Substitutions in a minibinder against a bacterial O-acetyl-ADP-ribose deacetylase

A tyrosine, set in a loop between an alanine and a glycine, was the landmark of this site on a bacterial O-acetyl-ADP-ribose deacetylase. Nearby ran a glycine-rich loop and a patch of leucines. The binder was a 68-residue minibinder with a long N-terminal loop and two helices. All complexes described here were modelled, and the binding outcomes drawn from them are predictions, not measurements.

Target sequence: MALSIIYGDITKVKADAIVNAANSSLLGGGGVDGAIHKAAGKELLNECLTLNGCKTGEAKITKGYNLPSKYVIHTVGPVWTKGSKAEMKMLKNCYINSLILAKEYNCKHVVFPLISSGAYGCPKNIALEIAQDTIEEFLSKNDMEVQIILYN

Starting binder: DEYDYEEEEDYEGLTPEERRERLRRHYEKEYEAVARVVEERGGELSEKQIKFYLNILEELKEEIEELQ

Predicted complex (target, then binder):
């Protein structure tokens, strides 16, 4: 089991799955969501249309299409305001539910962005702490390589 | 660029107004993406899917207006 931090463009990462910080429609938009859709190509959008969106805190999986990853796991983080217990729980659930899907699809290498840290407003240090704590708890019981990718 | 990574920049250096504007623009980009699908591919969608996406567009419009 291993958790590490890397730097780069998540759309260029070869992994079993990359995680998309998605908008609830699953049809793209700005941020990493837009970049993933653009890099994956139109077939990702076609599959996302069959999923009928995704609720905050939940996750859904698709093929990676033109991405170097085999799968994309789409998860919707909360808009961060005061860091309420509900916001904290929903953000943790993004990691938990994404990792459960990755395990179900036999992924051994999964790469996450910092969920909710961009336009959704979670401060980078808080987003990173939540990601690390949640992923480390999962890895205490599961054998997987997980990386958190930072853009900069 | 439609899929700009600038939204991933450090939030902490922004004023409250800049933070609100970033979120509004993010919602606007999602609105544009969903609207394009409904407009350009509506013939491929069931009536249930169209209603689902139209409801999302209405919710996004409300969020965008609240962030003005």
């Amino acid at each position: 089991m291993a958790l590490s931090i890397i730097y780069g463009d998540i759309t260029k990462v070869k992994a079993d799955a990359i995680v998309n910080a998605a908008n609830s429609s699953l049809l793209g938009g700005g941020g990493v969501d837009g970049a993933i859709h653009k890099a994956a190509g139109k077939e990702l959008l076609n599959e996302c249309l069959t999923l009928n969106g995704c609720k905050t805190g939940e996750a859904k999986i698709t093929k990676g299409y033109n991405l170097p990853s085999k799968y994309v796991i789409h998860t919707v983080g909360p808009v961060w305001t005061k860091g309420s217990k509900a916001e904290m729980k929903m953000l943790k659930n993004c990691y938990i539910n994404s990792l459960i899907l990755a395990k179900e699809y036999n992924c051994k290498h999964v790469v996450f962005p910092l969920i909710s840290s961009g336009a959704y407003g979670c401060p980078k240090n808080i987003a990173l702490e939540i990601a690390q704590d949640t992923i480390e708890e999962f890895l205490s019981k599961n054998d997987m390589e997980v990386q958190i990718i930072l853009y900069n | 660029d439609e899929y700009d990574y600038e939204e991933e920049e450090d939030y902490e250096g922004l004023t409250p107004e800049e933070r609100r504007e970033r979120l509004r623009r993010h919602y606007e980009k999602e609105y544009e993406a969903v609207a394009r699908v409904v407009e350009e591919r509506g013939g491929e969608l069931s009536e249930k899917q169209i209603k689902f996406y139209l409801n999302i567009l209405e919710e996004l419009k409300e969020e965008i207006e609240e962030l003005q």

Each step made substitutions in the template, meaning the best binder so far, and was judged against it.

The V34H variant was predicted to be a much weaker binder than the template. V34, on the binder's first helix, had rested against target L27. Histidine gave up that contact and hydrogen-bonded to target S25 instead, while neighbouring contacts shifted. A compact hydrocarbon side chain probably suited the leucine better than a larger polar ring. The starting design remained the template.

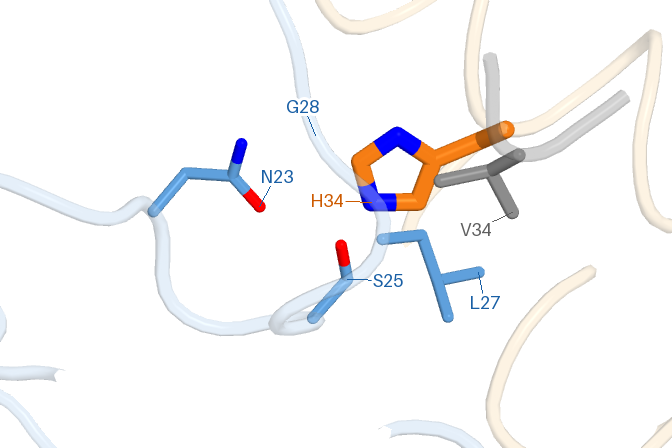
V34H near target S25 and L27, with the old side chain gray, the new one orange and target residues blue. Here and below, any dashes link polar atoms that lie close in one sampled model; the text follows the consensus of the predictions, so the two can differ.

With Y11T, predicted affinity increased. Y11, in the binder's loop, had lain against target G121, whereas threonine only grazed G118 and G121. Binder D10, however, gained a hydrogen bond to the backbone of target K124. Removing the large ring may have let the loop settle more comfortably. Y11T was carried forward.

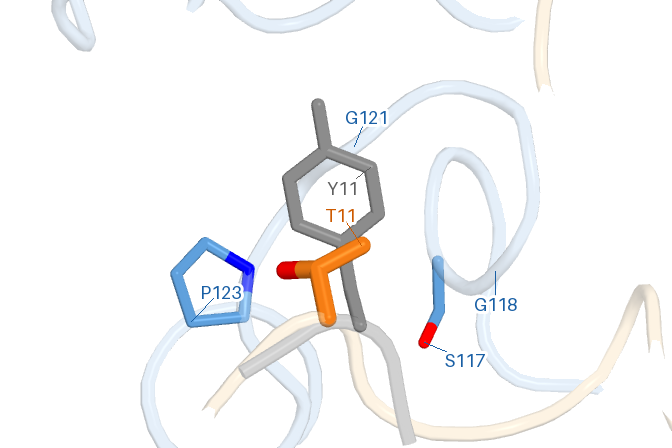
Y11T beside target G118 and G121.

The next entry, E7D+K29R+A33I, showed no real change in predicted binding. Binder D7 kept the main-chain hydrogen bond to target A119 but lost the glutamate's contacts with G30 and G31. On the first helix, R29 retained target G30 but not G29, while I33 pressed on L27 and G29, which alanine had only skimmed. Gains and losses may have cancelled, and the template stayed.

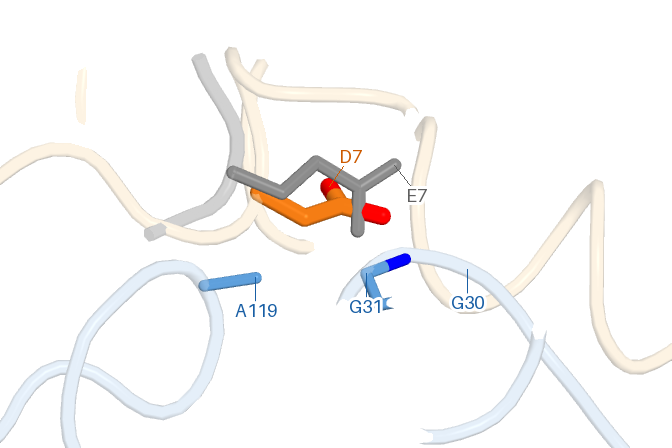
E7D with target G30, G31 and A119.

The binder with L23I+R41Q+Q49L was predicted to underperform the template badly. Binder L23 had leaned on Y120, the target's landmark tyrosine, but isoleucine lost it and scarcely reached A119. Shortening binder R41 removed its hydrogen bond to target N46. On the second helix, leucine could not repeat Q49's hydrogen bond to the backbone of target L49, and met target N52 instead. Any of these losses could have contributed, and the set was dropped.

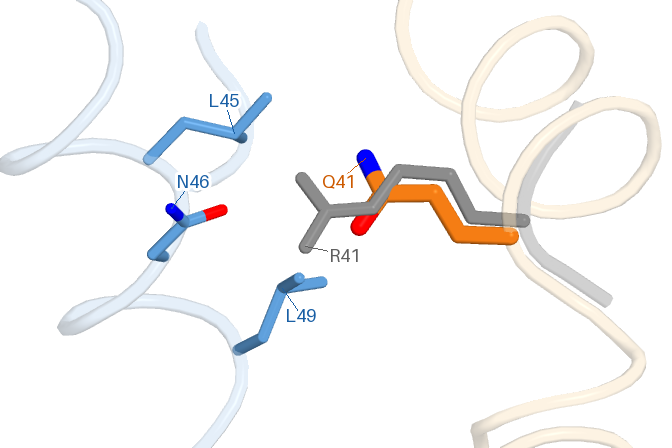
R41Q facing target L45, N46 and L49.

E9I+R22H+E30Q was likely neutral for binding. Binder position 9 stayed at the fringe of target G118, and H22 made firmer contact with target A119 than arginine had. Binder Q30, like the glutamate, lay against target N23 and hydrogen-bonded to Y120. Elsewhere, binder T11 settled on target G118 and D10 lost its bond to target K124. The template was unchanged.

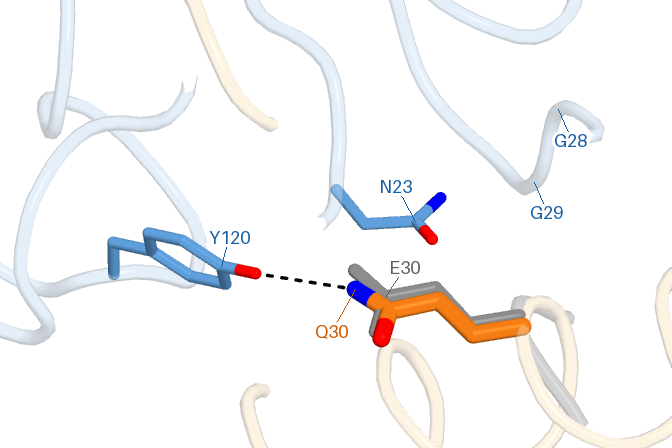
E30Q with target N23 and Y120.

F52D pushed predicted binding downward. The phenyl ring, on the binder's second helix, had covered target N52 and G53, while aspartate made no lasting contact. Glycine leaves its backbone exposed, offering a flat surface to a ring, and a short charged side chain probably could not use it. F52 was kept.

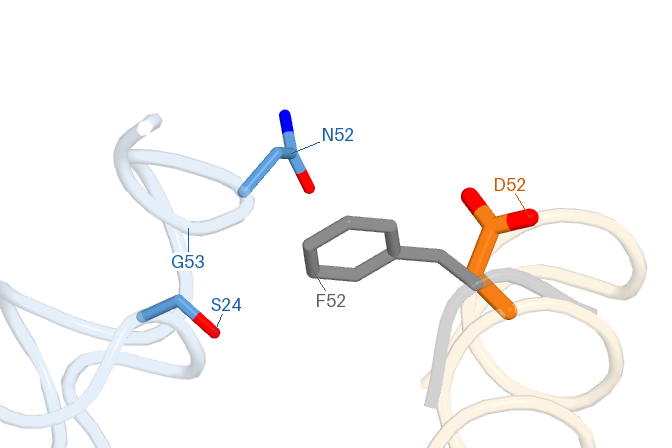
F52D opposite target N52 and G53.

The E7L+D10S+H26M variant was predicted to be a stronger binder than the template. Binder L7 lost the glutamate's hydrogen bond to target G31, but nestled against G30 and A119 and kept the main-chain bond to A119. Binder S10 gave up the bond to target K124. Binder M26 met the same target residues as histidine had: G30, A119 and Y120. Binder Y3 also gained a main-chain bond to target G31, and E12 reached target P123. Nonpolar side chains may have suited the glycine, alanine and tyrosine surface, though no single substitution could be credited. All three entered the template.

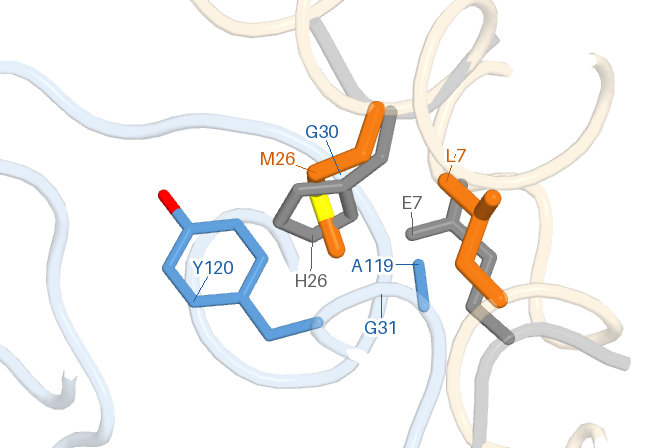
H26M and E7L among target G30, G31, A119 and Y120.

With E8D, affinity was expected to stay put. The shorter acid in the binder's loop still touched target G31 and V32 and hydrogen-bonded to the V32 backbone. Binder Y3 lost its main-chain bond to target G31, and M26 its contact with target Y120, at no evident cost. The template kept E8.

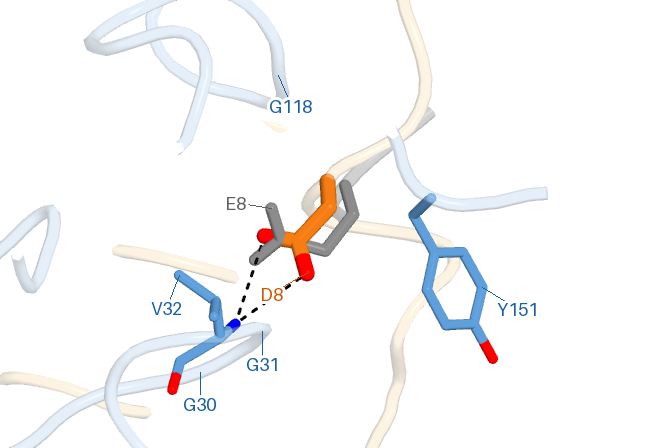
E8D beside target G31 and V32.

The entry Y3H+M26P+Y53R was a large predicted regression. Binder Y3 had spread across target G31, G34, A35 and K38, but histidine held none of them. Binder P26 lost target G30, and proline may also have strained the first helix. Binder R53 exchanged the tyrosine's packing on target L27 and L49 for a hydrogen bond to the L49 backbone. Several loop contacts vanished too, and new ones, including binder Y27 against target V79, evidently did not compensate. Nothing was carried forward.

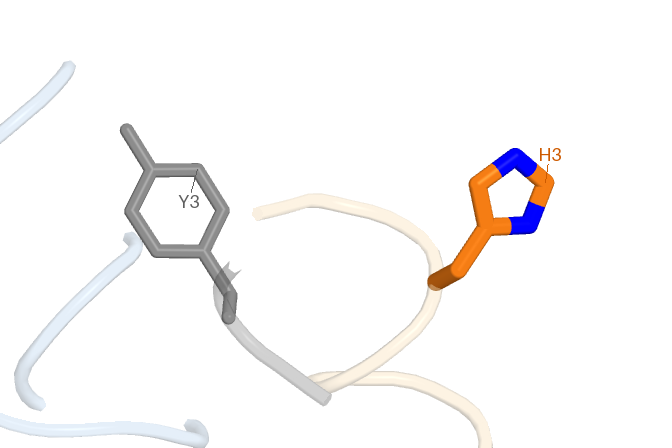
Y3H, with the old binder laid onto the new pose and no target residue close enough to draw.

The binder with T11L+A33N+R41Q fell short of the template in predicted binding. Binder L11 sat more firmly on target G118 and G121, and N33 added a hydrogen bond to the backbone of target G28. Binder Q41 again failed to bond with target N46, while Y3 lost its main-chain bond to target G31 and E12 left target P123. The shortened arginine or renewed bulk at position 11 could have been responsible, but this step could not separate the causes. The template stood.

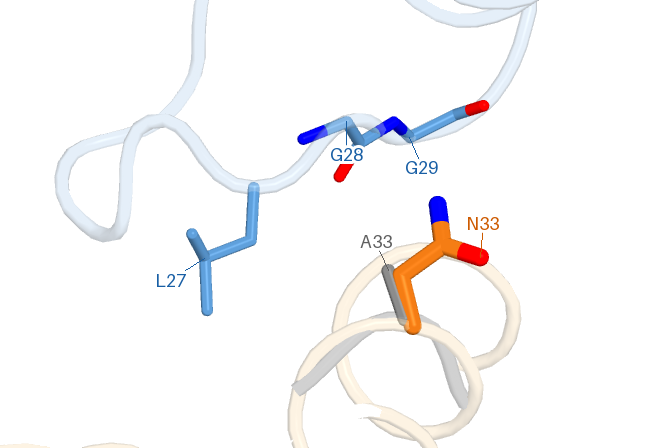
A33N next to target L27, G28 and G29.

L23F was likely detrimental to binding. Phenylalanine kept the binder leucine's contacts with target V79 and Y120 and added A119, but binder M26 came away from target G30. The contacts did not clearly explain the decline; the ring may have fitted less well than leucine. L23 was retained.

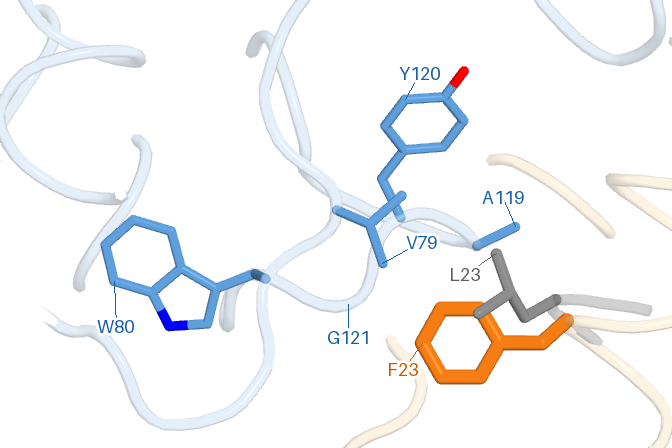
L23F against target V79, A119 and Y120.

E8N moved predicted binding essentially nowhere. Asparagine preserved the contacts with target G31 and V32, including the backbone hydrogen bond, and also touched target Y151, while binder Y3 eased off G31. Together with E8D, this suggested that the position could use a hydrogen-bond acceptor of either length, charged or not. E8 stayed.

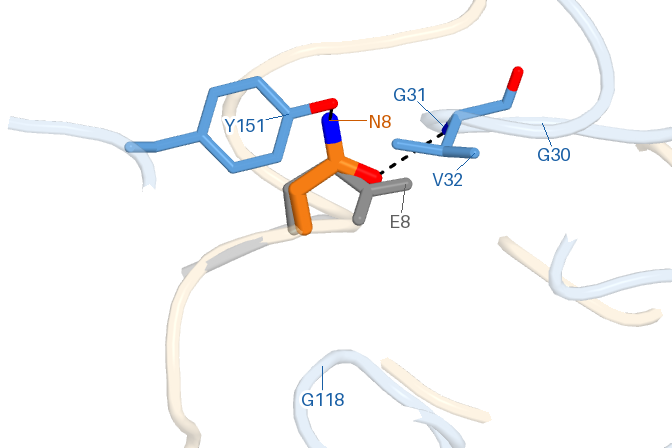
E8N with target G31, V32 and Y151.

The S10T+E12F+E30R variant was predicted to be a weaker binder than the template. Binder position 10 went from marginal contact to none, and F12 lost the glutamate's contact with target P123 and its bond to the K124 backbone. Binder R30 still met target N23 and hydrogen-bonded to Y120, but now also lay against that tyrosine, while binder L23 lost both V79 and Y120. Either the loop or the helix could have been at fault. The set was discarded.

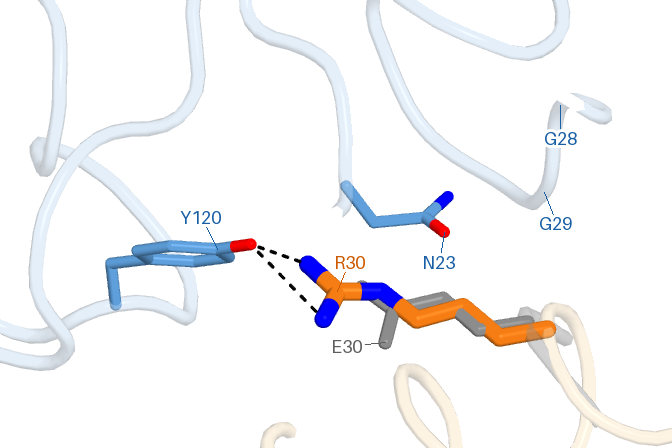
E30R near target N23 and Y120.

With E30Q alone, affinity was expected to hold steady. Glutamine reproduced the binder glutamate's contact with target N23 and its hydrogen bond to Y120, so the negative charge appeared dispensable. The template kept E30.

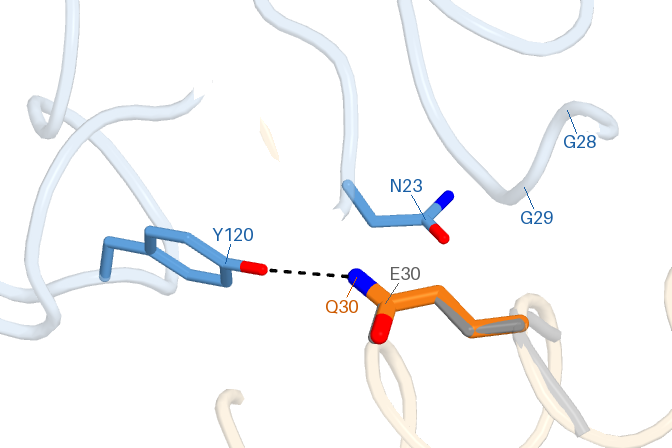
E30Q alongside target N23 and Y120.

The entry Y3N+D4S+V34F marked a steep predicted regression. Binder N3 lost all of the tyrosine's contacts, and S4 lost the aspartate's faint touch on target G31. Binder F34 kept target L27 but extended to S25. Binder L7 also lost its main-chain bond to target A119, and M26 slipped off target Y120. Both the missing tyrosine and the added bulk at position 34 echoed earlier declines, so neither could be singled out. The template was unchanged.

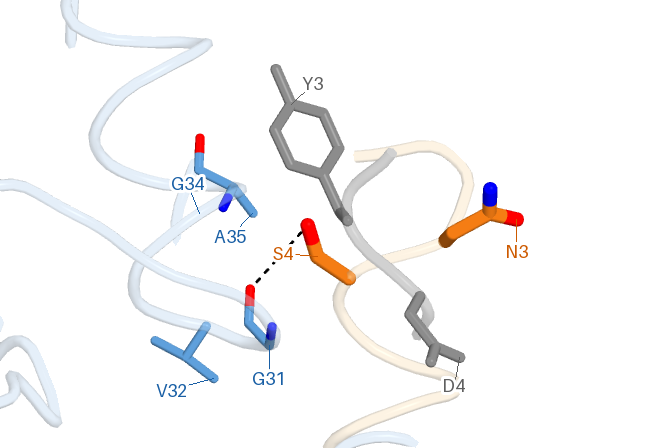
Y3N and D4S near target G31, V32, G34 and A35, with the old binder laid onto the new pose.

The binder with E30R alone was predicted to underperform the template. Arginine kept the contact with target N23 and the hydrogen bond to Y120, and again lay along that ring. Binder L23 lost target Y120, M26 lost G30 and A33 lost G28. Since glutamine had been tolerated, the likely problem was arginine's length or positive charge rather than the missing acid. This substitution could by itself have accounted for the decline with S10T+E12F+E30R, and it was not kept.

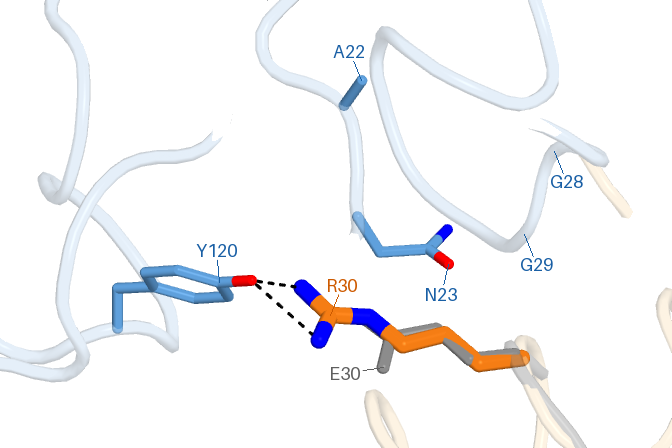
E30R with target N23, G28, G29 and Y120.

The best design overall therefore carried E7L+D10S+Y11T+H26M. It was predicted to bind better than the start, with a confidently modelled interface.

Final binder: DEYDYELEESTEGLTPEERRERLRRMYEKEYEAVARVVEERGGELSEKQIKFYLNILEELKEEIEELQ

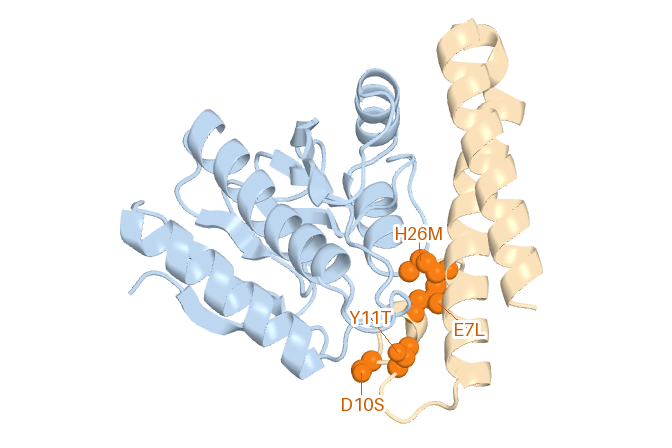
The final complex, with the target pale blue, the binder pale orange and side chains that differ from the start as orange spheres.

Around target Y120 and A119, the predictions favored leucine at binder position 23 and a glutamate or glutamine at 30 to hydrogen-bond with the tyrosine. Nonpolar L7 and M26 also suited this region, although they arrived together with S10. Along the target's glycine-rich stretch, they favored a hydrogen-bond acceptor at binder position 8 for the V32 backbone, while threonine beat tyrosine at 11, near target G121. Target L27 was best met by compact V34, and target N52 and G53 by the ring of F52.

The predictions also supported keeping binder Y3 over target G34 and A35, Y53 on the leucine patch, and R41 and Q49 as hydrogen-bond partners, though these were changed only in combinations. They argued against bulk at binder position 34, phenylalanine at 23, arginine at 30 and aspartate at 52. Extra contacts did not reliably help, particularly when neighbouring residues lost their own hold on the target.